Scientist: What sort of surface does this 77-residue minibinder cover on its target, the tumor necrosis factor alpha-induced protein 8-like protein from Heteroderinae?

The target sequence: MASSDSELSSSAHAQRSQLAENGGTTTIGGHKVGTNANVTSSLAMRVQRKVLSKLSRRGVVRLLGENRVITLMDTLDEMLREFYEPKTAEKVVKNGIKLIFKVGLLYRENKLTDEQLRLLSDIERDFQRLALTIQSFRKVQFSYNRVFMLASIDAIHRSILNIVEQTLSEKSVKRVANVFDHFSDGEFLDLVFTSTAPVHTELVHRFAEELDHLLHTGSSEDSRGDDDTENSTP

The starting binder: MRVRDYFRRMLDAVANGDEAAKQRLFDDLPSLTPDESKEFLVLFEIIIDLLEDDSVPDMRKIYNFAIELKDELIRLQ

Folding the sequences together gives this model.
Amino acid sequence: MASSDSELSSSAHAQRSQLAENGGTTTIGGHKVGTNANVTSSLAMRVQRKVLSKLSRRGVVRLLGENRVITLMDTLDEMLREFYEPKTAEKVVKNGIKLIFKVGLLYRENKLTDEQLRLLSDIERDFQRLALTIQSFRKVQFSYNRVFMLASIDAIHRSILNIVEQTLSEKSVKRVANVFDHFSDGEFLDLVFTSTAPVHTELVHRFAEELDHLLHTGSSEDSRGDDDTENSTP
Amino acid sequence: MRVRDYFRRMLDAVANGDEAAKQRLFDDLPSLTPDESKEFLVLFEIIIDLLEDDSVPDMRKIYNFAIELKDELIRLQ
């Protein structure tokens, strides 16, 4: 979701506390097994880190109050895995979540200029157009156009980069590059959008629907006061 | 106590420079159940992970406050 209104490092509003009870600190250190206790603590630490990574996605969405961002990010991860290695897809999605969260904090704290707020509005519009474009690929035979798709994604990329360059660190600029280097790969797009395999057509359908639903009720990024996501007009 | 509400209070306290609100956030930690404590530790770890590489002053303040709250919650068990 590097991109959705991806200004949306604040995009979601979430609610799951799924931390396993085995994470209790007293239990890890309570064993009297010397070397085995040390090995067990190391393994528990690695397991906790993996669980925390998954909870990071859901926790960010929970804090931002948008369950649909979790669904969209999971669908994006699945799409990326159809072409990229799992670790690569995970990194792209994690970078997207970090960007969404950070830009969202700036938005919530009124740290964005009027120009930057207009850029966020433009990004939302560009995503709405992208969702409609993807839906048309499903309805109009042979309508996929790689050049048009890349140009549409590039417009979003440039607006996000413009905001991020002005407001966040150089590391965040590198995160934008990582996200869009992978999402804007022409062979990736060809694979996903021209395949007739049911798994790919279903992923594309889900992505377009989930993006559309997020944008219709995800106007919390446009809200300047309280986030009142009950208004569902795009 | 709800994690989302606690996070909102953290953001507001930092944004307003409200030291009394920050202290109340600390004062709430001893009242957490063991399950809530695990949940809040995950919250603080998420904030720390997401913000650790940013130098933006307002994000740095939130990051540092999350570390303080995490350290205190760990001390309390």

Colleague: A largely helical one, where hydrophobic side chains lie among lysines and arginines. Every structure and outcome here is computed, with nothing measured in an assay.

Scientist: Call the best design so far the parent sequence. How would R8→I + L51→F change its interaction with the target?

Colleague: It is predicted to weaken it. In the parent, R8 on helix 1 pairs with target D227, while L51 on helix 3 rests against target F101, K102 and L105. The variant cannot be placed reliably, so its contacts offer no explanation.

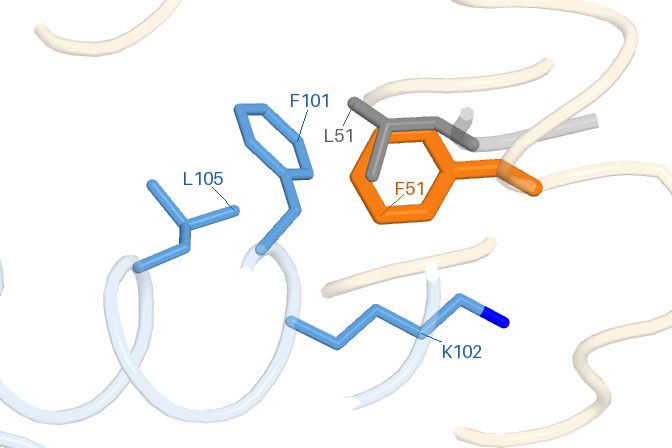
L51→F near target F101, K102 and L105, with the old side chain gray, the new one orange and target residues blue. In every panel, a dashed line is a polar contact in that particular model; a bond that most other predictions lack is treated as absent in the text.

Scientist: True or false: the F7→Y + E39→R variant binds less tightly than the parent sequence.

Colleague: False; predicted binding is roughly equal, so the parent stays. The binder shifts, but either ring at position 7 on helix 1 meets target F101. Neither side chain at position 39 holds a lasting contact.

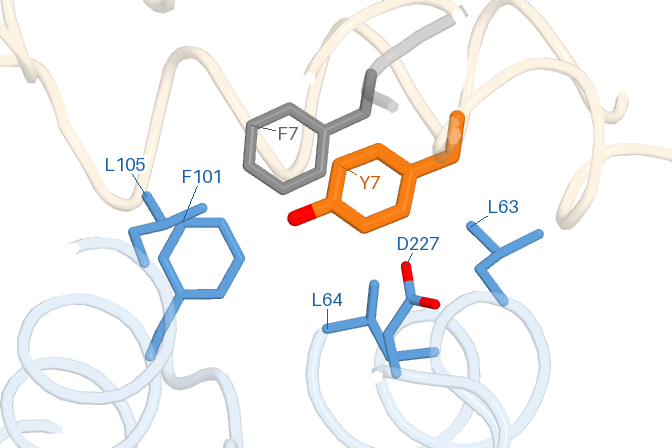
F7→Y near target L63, L64 and F101.

Scientist: What happens to binding if we go with I46→F + D58→S?

Colleague: It improves in the model, and both replacements carry forward. On helix 3, I46 lay against target S56, whereas F46 meets target F101, plausibly a better hydrophobic match. On helix 4, position 58 gives up a salt bridge to target K111, and in the shifted pose binder D49 gains one to target K98. This round cannot apportion the credit.

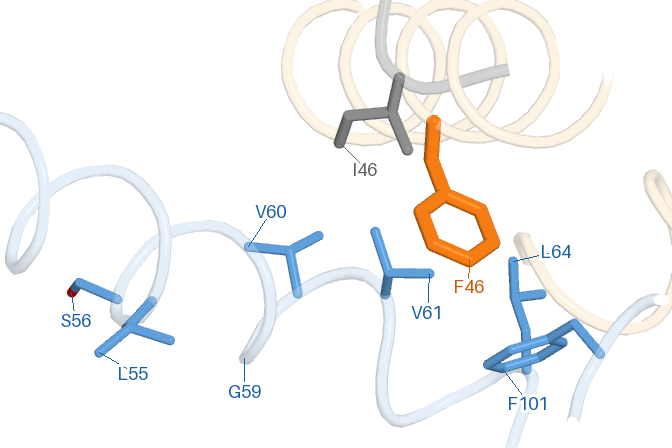
I46→F near target S56, V60 and F101.

Scientist: Could F7→H + L50→F boost binding?

Colleague: No, it is expected to reduce it sharply. The parent's F7 touches target L64, and its L50 lies against target K98, F101 and K102. A more polar ring at 7 or a bulkier one at 50 might fit poorly, but the variant has no dependable pose to check.

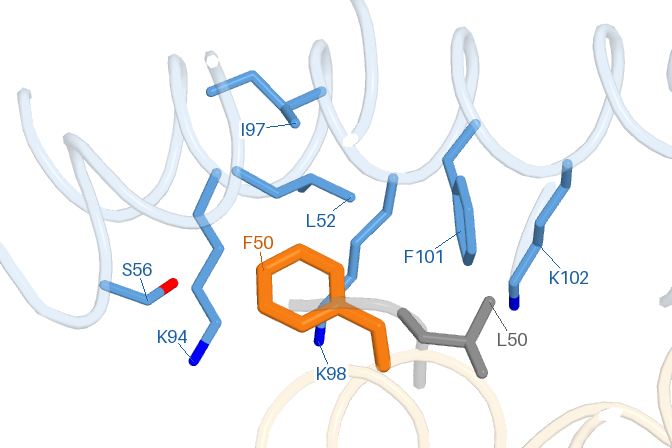
L50→F near target K98, F101 and K102.

Scientist: Identify the impact of V3→S on binding strength.

Colleague: Predicted strength decreases. V3 on helix 1 only grazes target L64; serine keeps no regular contact, and the binder moves. So small a contact does not clearly explain the loss.

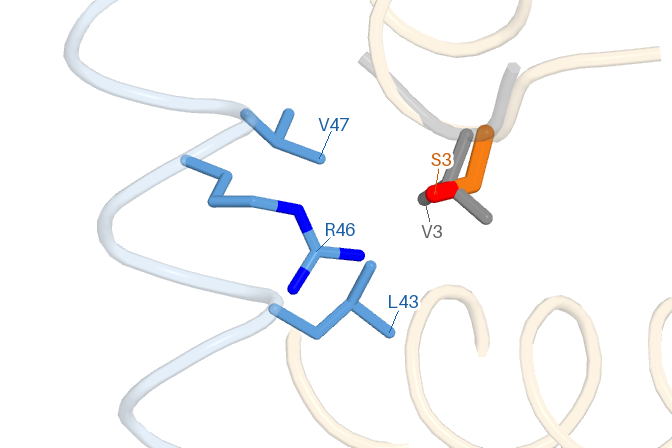
V3→S near target L43, R46 and V47, with the old binder laid onto the new pose.

Scientist: How would R8→G + D53→I change the interaction?

Colleague: It would weaken it greatly, by the prediction. The binder's loop residue D53 forms salt bridges with target K102 and R175, while isoleucine merely brushes target K171. G8 gains a backbone hydrogen bond to target R108, though glycine can loosen a helix. The lost charge is a plausible cause, but it is not isolated.

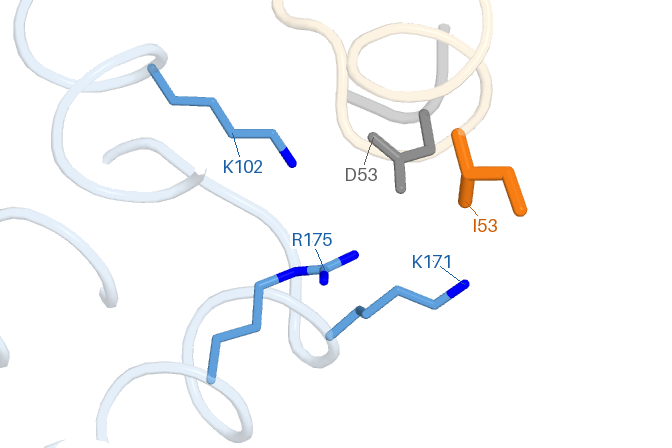
D53→I near target K102, K171 and R175.

Scientist: True or false: R4→G + L50→A binds less tightly than the parent sequence.

Colleague: False; it is predicted to bind more tightly and becomes the parent. Position 4 makes only glancing contacts either way. A50 still sits against target K98 and F101, and its backbone hydrogen-bonds to target K102. Binder F46, L51 and I62 gain contacts with target K98, F101 and L105, respectively, so the smaller side chain may let its neighbors settle in.

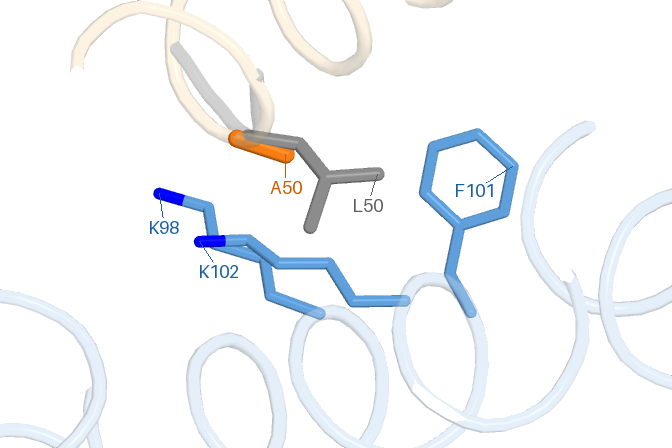
L50→A near target K98, F101 and K102, with the old binder laid onto the new pose.

Scientist: What happens if we go with F46→I?

Colleague: Modelled binding gets weaker. F46 nestles against target I97, K98 and F101, while isoleucine loses hold as the binder shifts. This single replacement suggests that the ring reaches a patch the shorter, branched side chain misses.

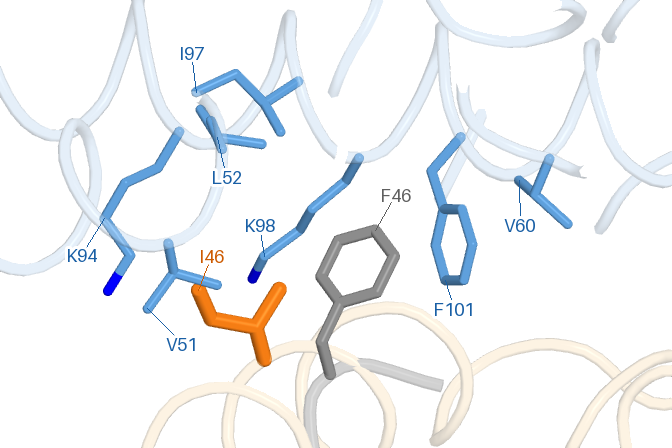
F46→I near target I97, K98 and F101.

Scientist: Could F7→P + A50→Q strengthen binding?

Colleague: No, computed binding falls steeply. F7 contacts target G59, V60 and F101; proline meets target R62 and L63 instead, and may distort helix 1. Q50 keeps alanine's packing partners but lacks its backbone hydrogen bond to target K102. Either replacement could be responsible.

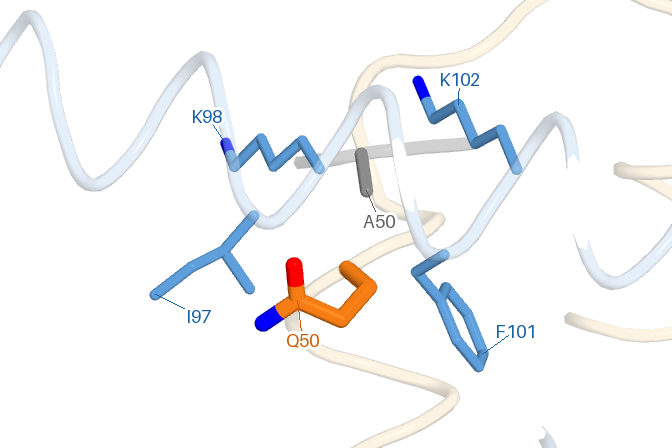
A50→Q near target I97, K98, F101 and K102.

Scientist: What is the impact of D5→T + D12→N?

Colleague: Predicted strength is essentially unaffected, and neither is kept. Position 5 only skims the target in both forms. Further along helix 1, D12's salt bridge to target R108 becomes a hydrogen bond from N12, which may compensate.

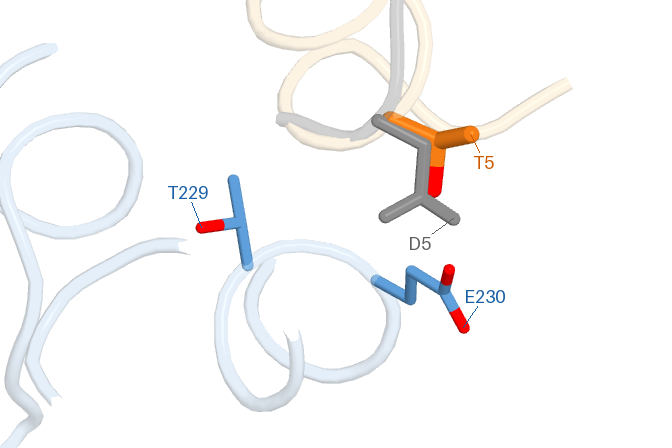
D5→T near target T229 and E230, with the old binder laid onto the new pose.

Scientist: How would L11→Y + V42→Y change the interaction?

Colleague: It would weaken it, according to the model. L11 on helix 1 lies against target L63, F101 and L105. Tyrosine keeps L105 and adds target R108 and a hydrogen bond to target E109, perhaps a poor trade for hydrophobic packing. Position 42 on helix 3 loses a faint touch on target L52.

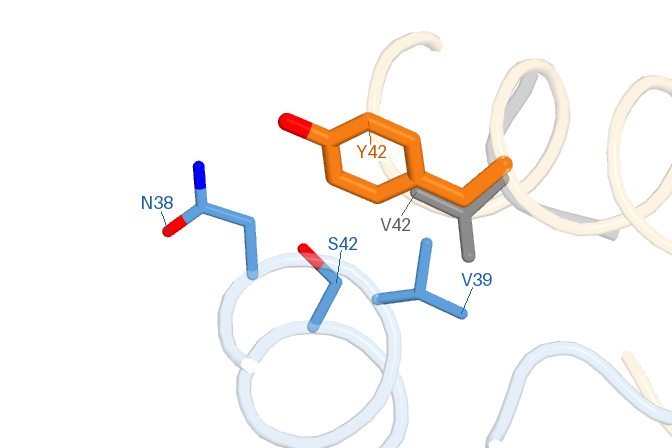
V42→Y near target N38, V39 and S42, with the old binder laid onto the new pose.

Scientist: True or false: A15→M + F46→S binds less tightly than the parent sequence.

Colleague: False; computed binding is about equal, and the parent stays. S46 gives up the ring's packing and just grazes target Q48. However, M15 leans on target E109, which alanine hardly reached, and the shifted helix 1 picks up target K50, V51 and K54. Those gains may offset the missing ring.

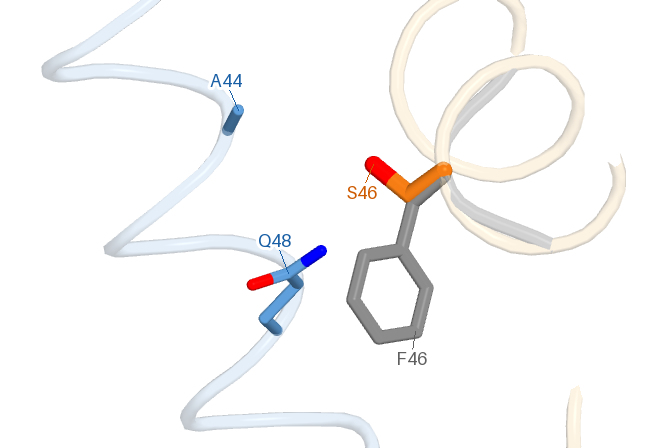
F46→S near target A44 and Q48, with the old binder laid onto the new pose.

Scientist: What happens with D12→Y + S58→K?

Colleague: Binding is predicted to get weaker. Position 58 already touches target E109, and lysine adds a salt bridge there. But Y12 finds no stable partner where D12 paired with target R108, and that loss may outweigh the gain.

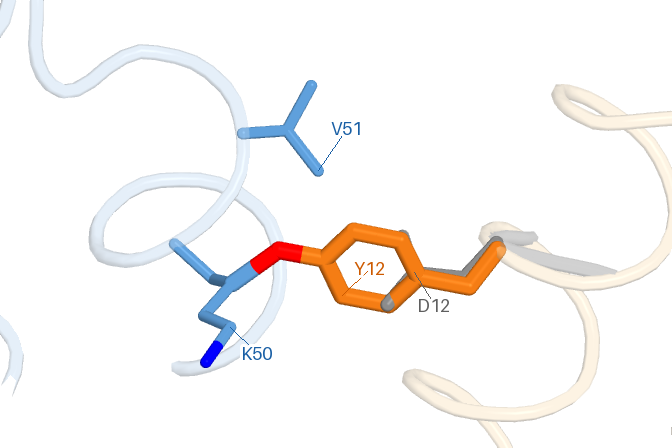
D12→Y near target K50 and V51, with the old binder laid onto the new pose.

Scientist: Could R8→D boost binding?

Colleague: Yes, it is expected to, and it joins the parent sequence. R8 scarcely reached target L63, whereas D8 lies against target K54 and forms salt bridges with target R57 and R108. An acid probably suits this basic patch better than another positive charge. The pose also shifts, bringing binder V3, D5 and F7 onto target K50, K54 and V51, respectively.

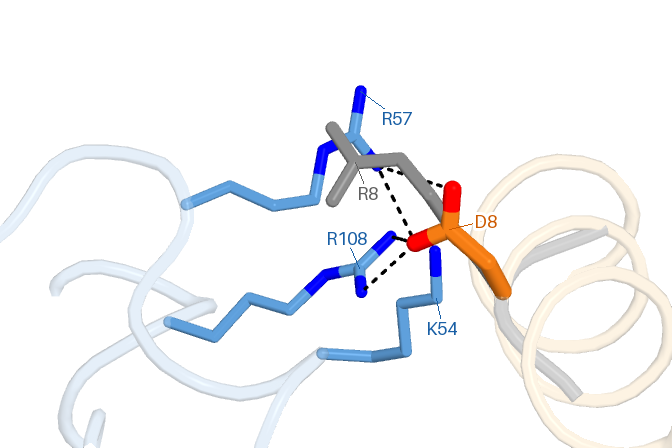
R8→D near target K54, R57 and R108, with the old binder laid onto the new pose.

Scientist: Identify the impact of D5→A + D12→E.

Colleague: Modelled strength is about the same, so neither carries forward. A5 loses the salt bridge to target K54, and E12 keeps target R108 but drops target R57, as does binder D8. Some of these charge pairs appear dispensable.

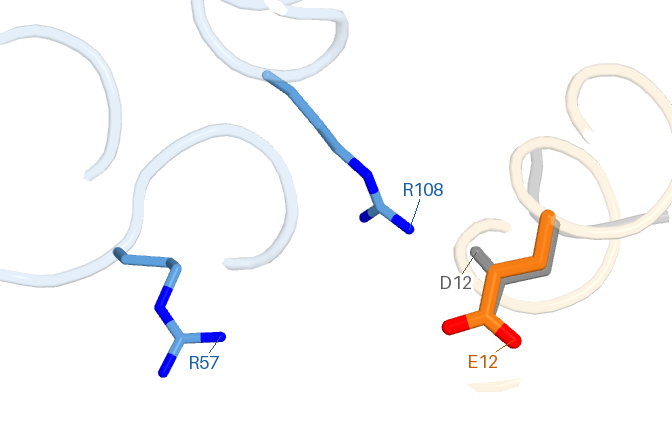
D12→E near target R57 and R108.

Scientist: How would G4→E + M59→F change the interaction?

Colleague: It likely wouldn't change it, by the prediction, and the parent stands. E4 rests on target K50 and K54, which glycine only brushed. F59 on helix 4 covers the same target residues as methionine: K102, L105, L106 and L168. Binder D8 and D54 lose some contacts, possibly cancelling any gain.

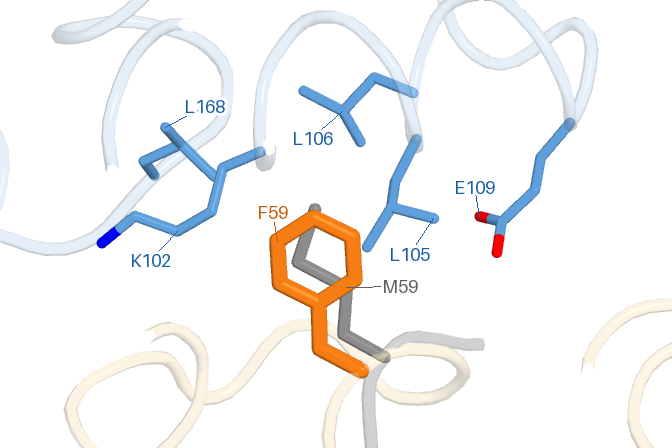
M59→F near target K102, L105, L106 and L168.

Scientist: Which design comes out best overall?

Colleague: The one carrying R4→G + R8→D + I46→F + L50→A + D58→S. It is predicted to bind far better than the start, with a confidently modelled interface.

Its sequence: MRVGDYFDRMLDAVANGDEAAKQRLFDDLPSLTPDESKEFLVLFEFIIDALEDDSVPSMRKIYNFAIELKDELIRLQ

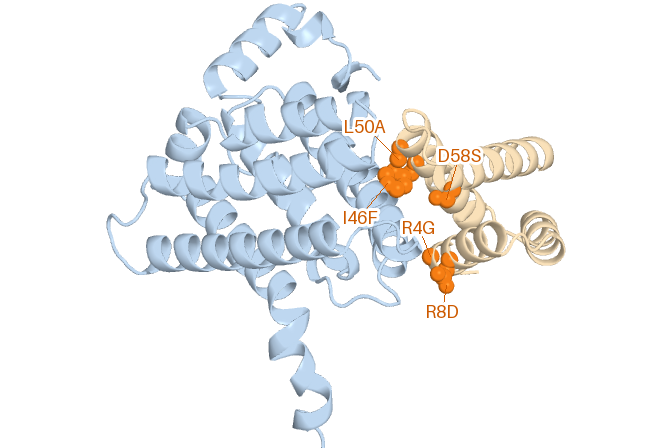
The whole final complex, with the target pale blue, the binder pale orange and side chains that differ from the start as orange spheres.

Scientist: So what does this target want from a binder?

Colleague: The predictions favor a hydrophobic center flanked by acids. Binder F7, L11, F46, A50, L51 and M59 cover the area around target F101 and L105, while binder V42 and L43 meet target V47. Phenylalanine beats isoleucine at 46, although serine is tolerated alongside M15. Paired replacements suggest a small residue at 50, phenylalanine or tyrosine at 7, and methionine or phenylalanine at 59.

On one flank, binder D8 and D12 face target R57 and R108. The evidence for an acid is clearest at 8, while 12 also tolerates asparagine or glutamate. On the other flank, binder D49, D53 and D54 engage the basic stretch formed by target K98, K102 and R175.

The predictions disfavor serine at 3. They also argue against histidine or proline at 7, isoleucine or glycine at 8, tyrosine at 11, 12 or 42, phenylalanine at 50 or 51, glutamine at 50, isoleucine at 53 and lysine at 58, though each of those appears only with a second replacement that may share the blame.